# Changes to a minibinder against 4-hydroxybenzoyl-CoA thioesterase

The target was 4-hydroxybenzoyl-CoA thioesterase from Betaproteobacteria: MDAKPDHCFEREVLVRFAHCDPAGIVFFPQYLVLFNGLVEDWFNDGLGIGYAHFVGERRCGLPIVKLDCEFKAPSRMGERLMLSLSVSRVGNSSITLQLRASAGGELRVLSTQVLVTTSLDSNKAIAIPEDLRRLL

The starting minibinder had 89 residues: GGPGLQFDIKISLPDLQKIDYSEEQLEEQMEHFEENIESIVDLLVNSSFGHHHHHHHDHDREEFRRQFLEQFREAFEKWVEEYRRRKRQ

Predicted structure:
């Protein structure tokens, strides 16, 4: 079952005032919002599956059903973070992601998330759509 | 509705001792949390369940929201309690 390709999708983001607490450090829940944005970018630019179409027209969702997150070091307003994503496991209806935020080569946040493909009409898990599965 | 997705959301702040706040800064953190946490969770809900509600409430959407809010609040409150315990020592 060991997948040969281990692709890492990356995007740089600027830490802005709006991301930060009063001490100018990224407010920890904001990382999940940033990571959700990375998943959307991955669909659009990495996989070539339009995320807005996937959700809006195909009516598929990707809720997080399991999450762990470890903070290694703070990130400050004005820093540029490299956000990265890799797929570590593909189940019938689930995708396990390893997510990272780093700056200057220093790991700032590490998160493992399990996403489930769902129908937004029935709100039940569905098998990963075949076009998506082929790209994982 | 009927039975929905099962969620297992765990939020933890394992390296809290690496951040050294004054009492004033801690109170500012608590205020910031209360002012912002619901809007952040709403963004996460929309990301998981579609961009907008069209016409119907969704029990999974509500359960997801509840569980994320609970987990964020629990993690933050435990962090504050531990921080205050240490400051009193």

All structures and binding effects described here were predicted by computation, and none was measured.

## I11V, L13I and F72R

The starting design served as the first baseline. Its strand residue I11 grazed target F28 and L67, its loop residue L13 lay against target F71, and F72, in its second helix, rested on target F28, P29 and L32. The three changes were predicted to weaken binding greatly and were discarded. No reliable binding arrangement emerged. Placing a charge against a hydrophobic patch was a plausible cause, although this variant did not isolate it.

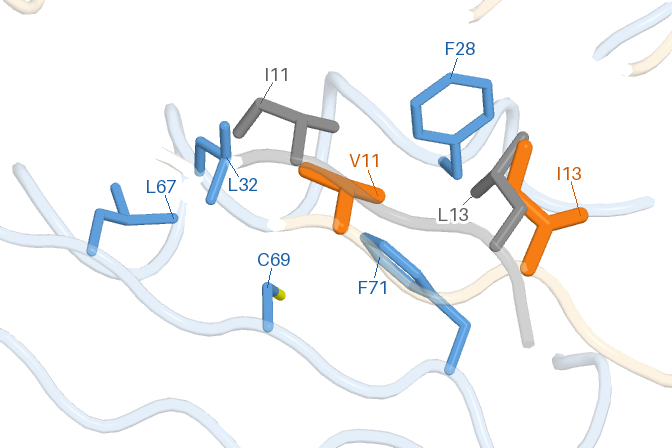
I11V and L13I near target F28, L67 and F71, with old side chains in gray, new ones in orange and target residues in blue. The close-ups each come from a single predicted structure, whose polar contacts are dashed; the text goes by what most predictions agree on, which may be fewer bonds.

## Q29F, I40M and F64T

In the binder's first helix, Q29 hydrogen-bonded to target D21, and I40 contacted target F27, P29 and Q30. F64, in the second helix, brushed target I64. The modelled interaction stayed about the same, and the baseline stood. Binder F29 reached target F27 and F28, M40 kept target P29 and Q30, and T64 made no lasting contact. New aromatic packing may have offset the losses.

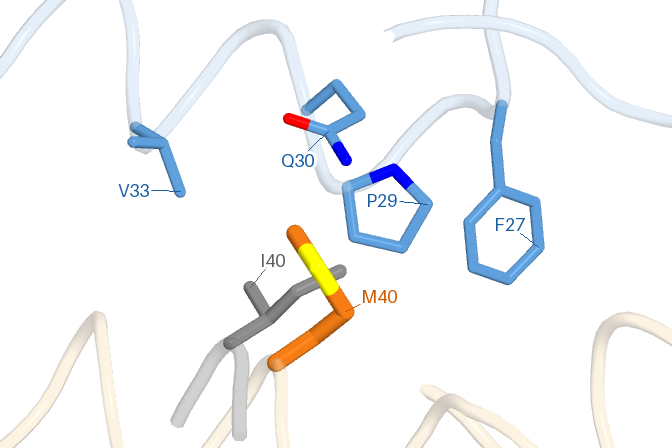
I40M beside target F27, P29, Q30 and V33.

## L5N

L5, in the binder's N-terminal loop, leaned on target P63 and T118. Asparagine left predicted affinity essentially unchanged and was not adopted. N5 disengaged, while binder P14 met target F71 and binder S48 hydrogen-bonded to the backbone of target I64. The leucine's contribution was apparently small or easily replaced.

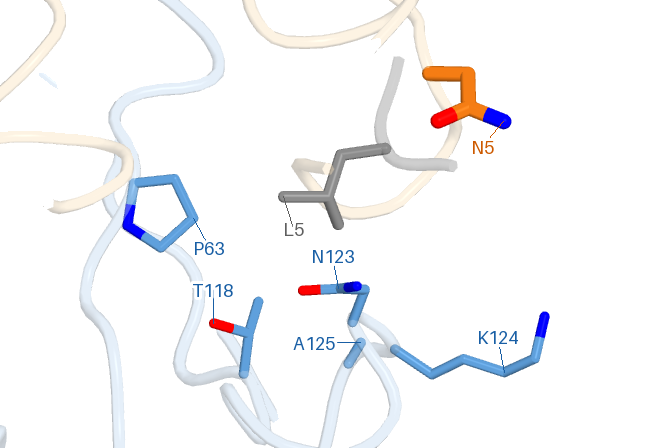
L5N near target P63, T118 and N123.

## L5Y, Q6W and K10S

Binder L5 contacted target P63 and T118, its neighbor Q6 skimmed target V65, and strand residue K10 paired through its backbone with target L67. This variant underperformed in silico. Y5 held no contact, W6 reached target N123, and S10 preserved the backbone pairing. These contacts did not single out a cause.

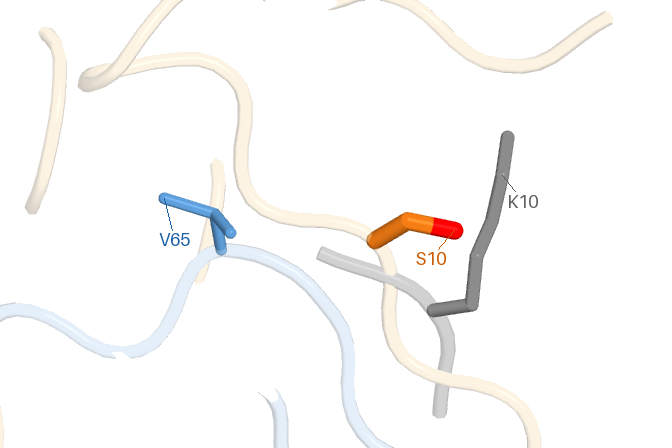
K10S near target V65, with the old binder laid onto the new pose.

## F7Y, L43P and S48A

Binder loop residue F7 rested on target V65. In the first helix, L43 lightly touched target V33 and S48 adjoined target P63. The changes were predicted to impair binding. Y7 and A48 kept their partners, whereas P43 lost contact. Proline lacks the amide hydrogen needed for helical hydrogen bonding, so a disturbed helix was one possible explanation.

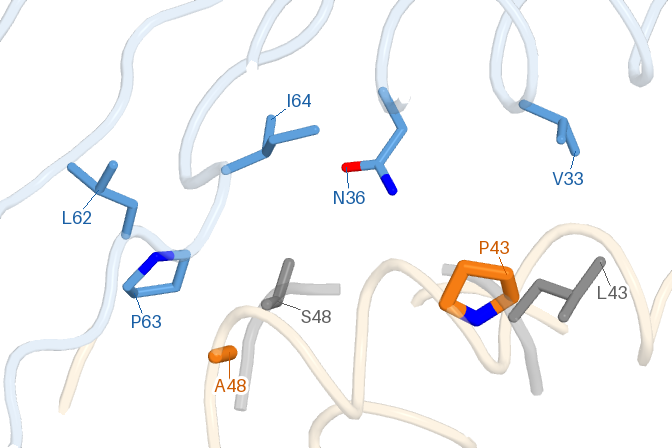
S48A and L43P near target V33, N36 and P63.

## F7Y, S48W and F72N

In the baseline, F7 met target V65, S48 met target P63, and F72 covered target F28, P29 and L32. With all three replaced, the modelled interaction became much weaker. The binder shifted, W48 settled against target P63 and I64, and neither Y7 nor N72 stayed engaged. Small, polar asparagine probably could not replace the ring, and the bulky tryptophan may have contributed to the displacement.

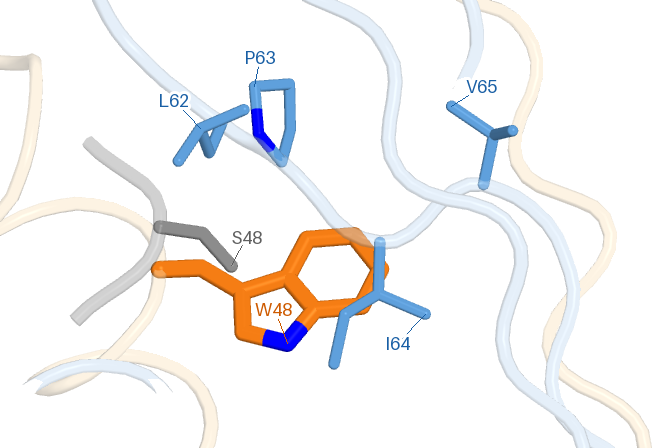
S48W beside target L62, P63, I64 and V65.

## F72R

Here only binder F72, the ring lying on target F28, P29 and L32, was changed. Arginine was expected to reduce affinity sharply, and the binder could no longer be placed with confidence. This change alone was therefore sufficient for a large predicted loss. Burying a charged group strips away its water, and this nonpolar patch presumably offered nothing in return.

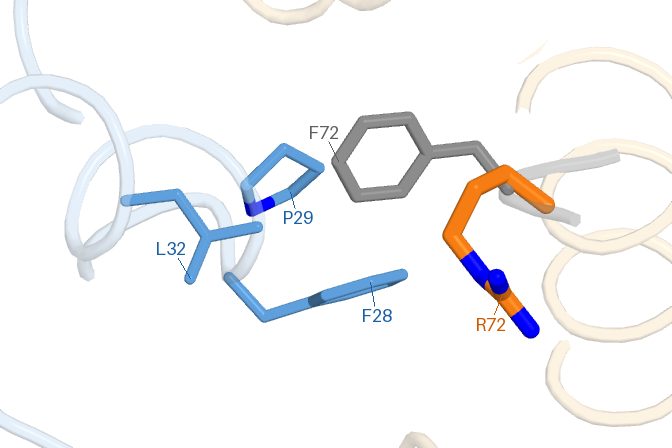
F72R facing target F28, P29 and L32.

## K10M, L13Y and F49D

Binder K10 shared backbone hydrogen bonding with target L67, L13 contacted target F71, and F49, in the first helix, grazed target P63 and L120. The variant performed about as well as the baseline in silico and was not kept. M10 paired with target L67 and C69, Y13 lost its hold, and D49 lay against target P63. Main-chain pairing can survive a side-chain swap, which may explain the tolerance at position 10.

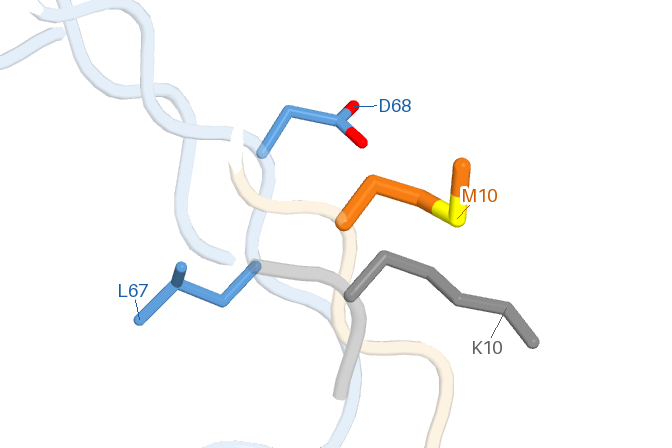
K10M beside target L67 and D68.

## H32G, S47G and F68Y

In the binder's first helix, H32 sat against target D21, P22 and F27, while S47 hydrogen-bonded to target N36 and Y51. F68, in the second helix, skimmed target L32 and I64. Together the changes were predicted to weaken binding. Y68 reached target L67, but G32 and G47 kept only marginal contacts. The glycines removed interacting side chains and may also have loosened the helix.

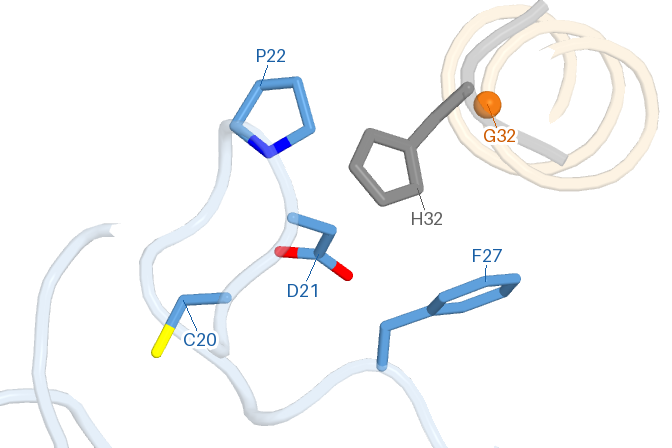
H32G near target C20, D21, P22 and F27.

## I9L, F33L and L44R

Binder strand residue I9 brushed target I64 and V65. In the first helix, F33 met target F27 and F28, and L44 met target L32 and V33. The variant underperformed by a wide margin in silico. In a shifted pose, L9 reached target L67, L33 disengaged, and R44 hydrogen-bonded to target N36 while contacting target I64. The new polar bond apparently could not compensate for the lost hydrophobic packing.

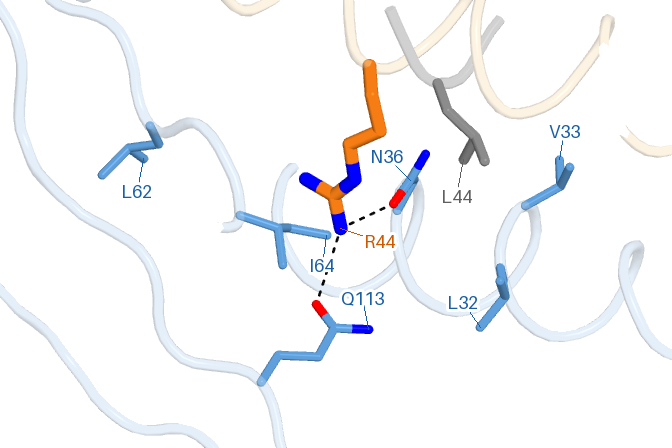
L44R among target L32, V33, N36 and I64.

## F33P

Binder F33 presented its ring to target F27 and F28. The modelled interaction got weaker with proline in its place. P33 made no persistent contact, binder H32 lost target F27, and binder F72 lost target L32. New contacts from binder P14 evidently did not make up the difference. Both the missing ring and strain in the helix could have contributed.

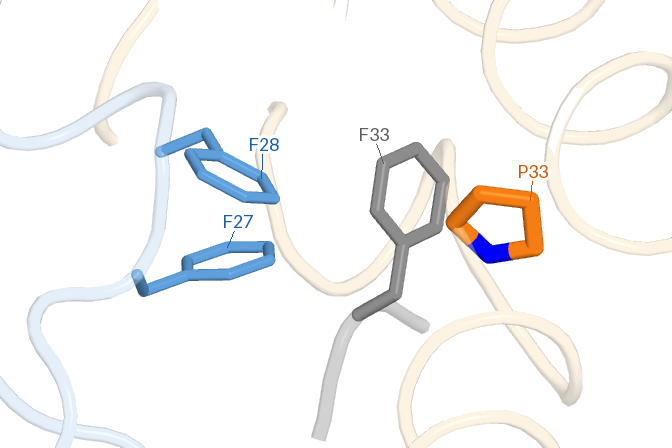
F33P beside target F27 and F28.

## L43F, G50I and F72R

Binder L43 made slight contact with target V33, as did loop residue G50 with target V55 and L120. Binder F72 occupied the patch of target F28, P29 and L32. This combination was predicted to impair binding severely and gave no dependable pose. F72R alone had done the same, so the added hydrophobic side chains provided no evident rescue.

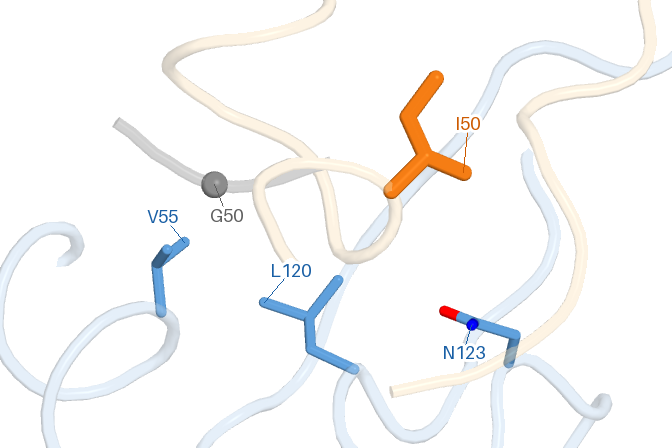
G50I near target V55, L120 and N123, with the variant laid onto the earlier design's pose.

## I11Y, I40T and F72E

Binder I11 lay at the edge of target F28 and L67, I40 contacted target F27, P29 and Q30, and F72 covered target F28, P29 and L32. The replacements were expected to reduce affinity greatly, and the binder's placement became uncertain. Positive, neutral polar and negative residues at position 72 had now all accompanied large losses, suggesting a need for nonpolar bulk, although glutamate was not tested alone.

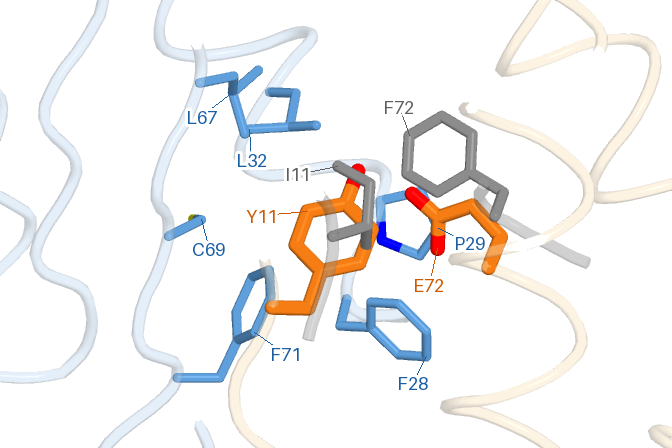
I11Y and F72E near target F28, P29, L32 and L67.

## D8I, L13Y and F33V

The backbone of binder strand residue D8 paired with target V65 and L67. Binder L13 touched target F71, and F33 touched target F27 and F28. In silico, the variant underperformed. I8 preserved the pairing and added target K66, Y13 moved to target F28, and V33 retained only target F27. Valine is small and a poor helix former, and every variant lacking F33 had fared worse, which pointed to the value of that ring.

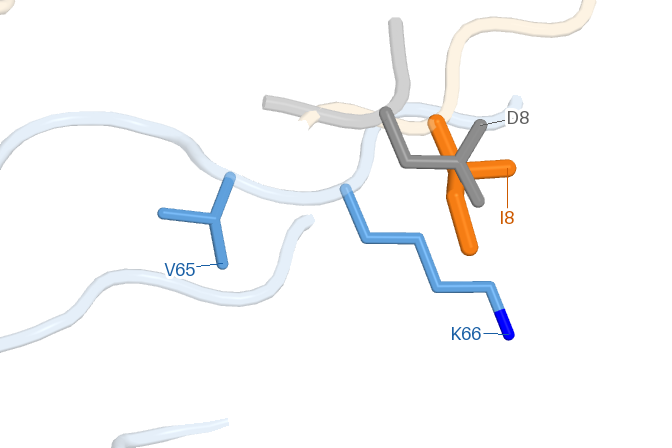
D8I beside target V65 and K66.

## I19L

I19, in the loop between the binder's strand and first helix, had no consistent partner on the target. Leucine was predicted to improve binding, and this variant became the baseline. L19 packed against target P74. Because leucine and isoleucine are isomers, the gain probably came from shape, with the more distant branch point bringing nonpolar surface up to the proline ring.

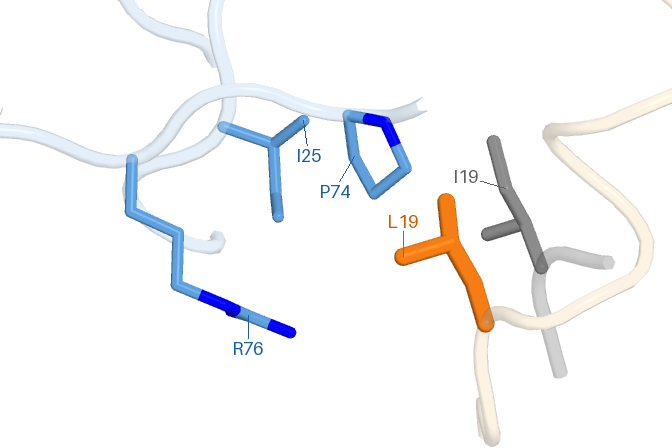
I19L near target I25, P74 and R76.

## L5S, F7V and I40V

In the new baseline, L5 and F7 both rested on target V65, and I40 spanned target F27, P29 and Q30. The three smaller side chains made the modelled interaction weaker and were not kept. S5 disengaged, V7 stayed on target V65, and V40 lost target Q30. Reduced hydrophobic coverage was a likely cause, though no single change could be blamed.

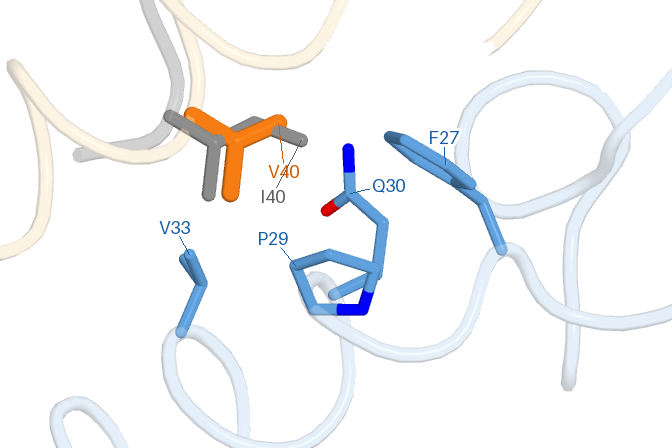
I40V beside target F27, P29, Q30 and V33.

## D58N

D58, in the binder's second helix, had hydrogen-bonded to target N123 in the starting design but had no stable contact in the baseline. Asparagine made little difference to predicted binding and was not carried forward. N58 nevertheless restored the bond and packed against target N123. This bond probably offered little advantage over bonding to water.

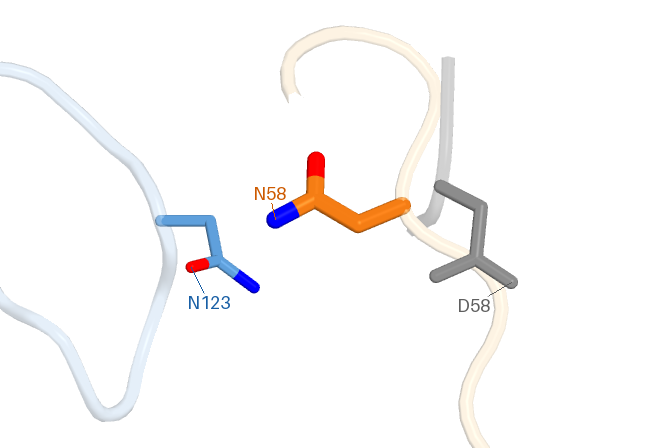
D58N next to target N123.

## D15G

Binder loop residue D15 lay against target K72. Glycine left the modelled interaction about as strong as before, so the baseline stood. G15 formed a backbone hydrogen bond with target F71, while binder S12 lost contact with target E70. The gains and losses may have cancelled.

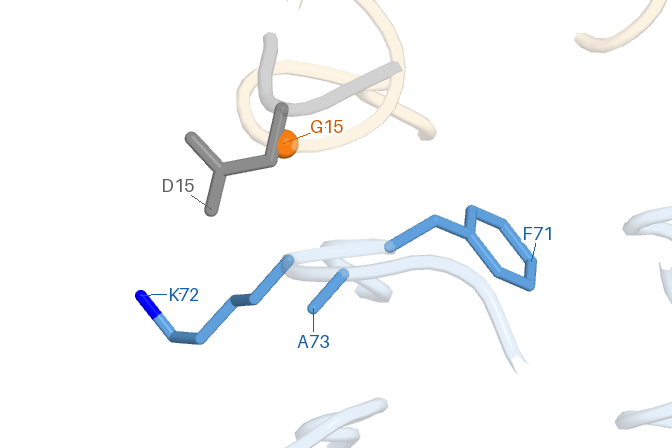
D15G near target F71, K72 and A73.

## I9F, D15G and H32F

In the baseline, I9 contacted target L67, D15 contacted target K72, and H32 sat against target D21, P22 and F27. These changes were predicted to strengthen binding, and all three were kept. F9 spread along the target from I64 to L67, G15 bonded to the backbone of target F71, and F32 retained the histidine's partners. Binder S48 also gained a hydrogen bond to the backbone of target I64. Since D15G alone had been neutral, broader packing by F9 or the more hydrophobic ring of F32 plausibly helped, but neither was isolated.

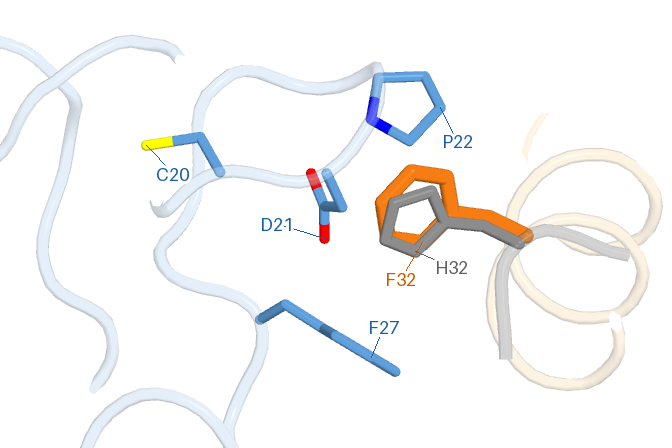
H32F beside target C20, D21, P22 and F27.

## The final design: I9F, D15G, I19L and H32F

The best design carried these four changes and far outperformed the starting design in silico, with a confidently predicted interface.

Its sequence was: GGPGLQFDFKISLPGLQKLDYSEEQLEEQMEFFEENIESIVDLLVNSSFGHHHHHHHDHDREEFRRQFLEQFREAFEKWVEEYRRRKRQ

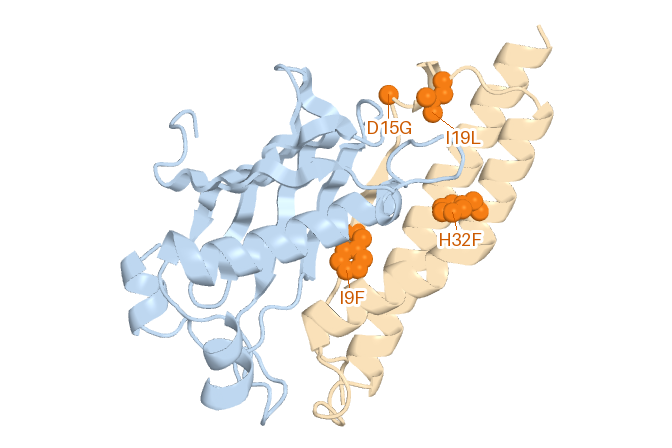
The final complex, with the target in pale blue, the binder in pale orange and the side chains that differ from the start as orange spheres.

## What this target wants from a binder

The predictions favored hydrophobic coverage of target F27, F28, P29, L32 and V33. Binder F72 was the clearest requirement, followed by the ring of F33. Aliphatic I40 and L44 completed this surface, although they were changed only in combinations.

The favored design also paired the backbones of binder residues 8, 10, 12 and 15 with the target strand from V65 to F71. That pairing survived side-chain changes at positions 8 and 10. Leucine at binder position 19 suited target P74 and, in the final model, target I25. Phenylalanines at positions 9 and 32 were favored as a set with glycine at 15.

The predictions argued against charged or polar residues at binder position 72 and, less directly, against arginine at 44, smaller side chains at 33, and proline or glycine within the first helix. An added hydrogen bond did not by itself improve predicted affinity, whereas both gains came with additional nonpolar packing around an intact hydrophobic center.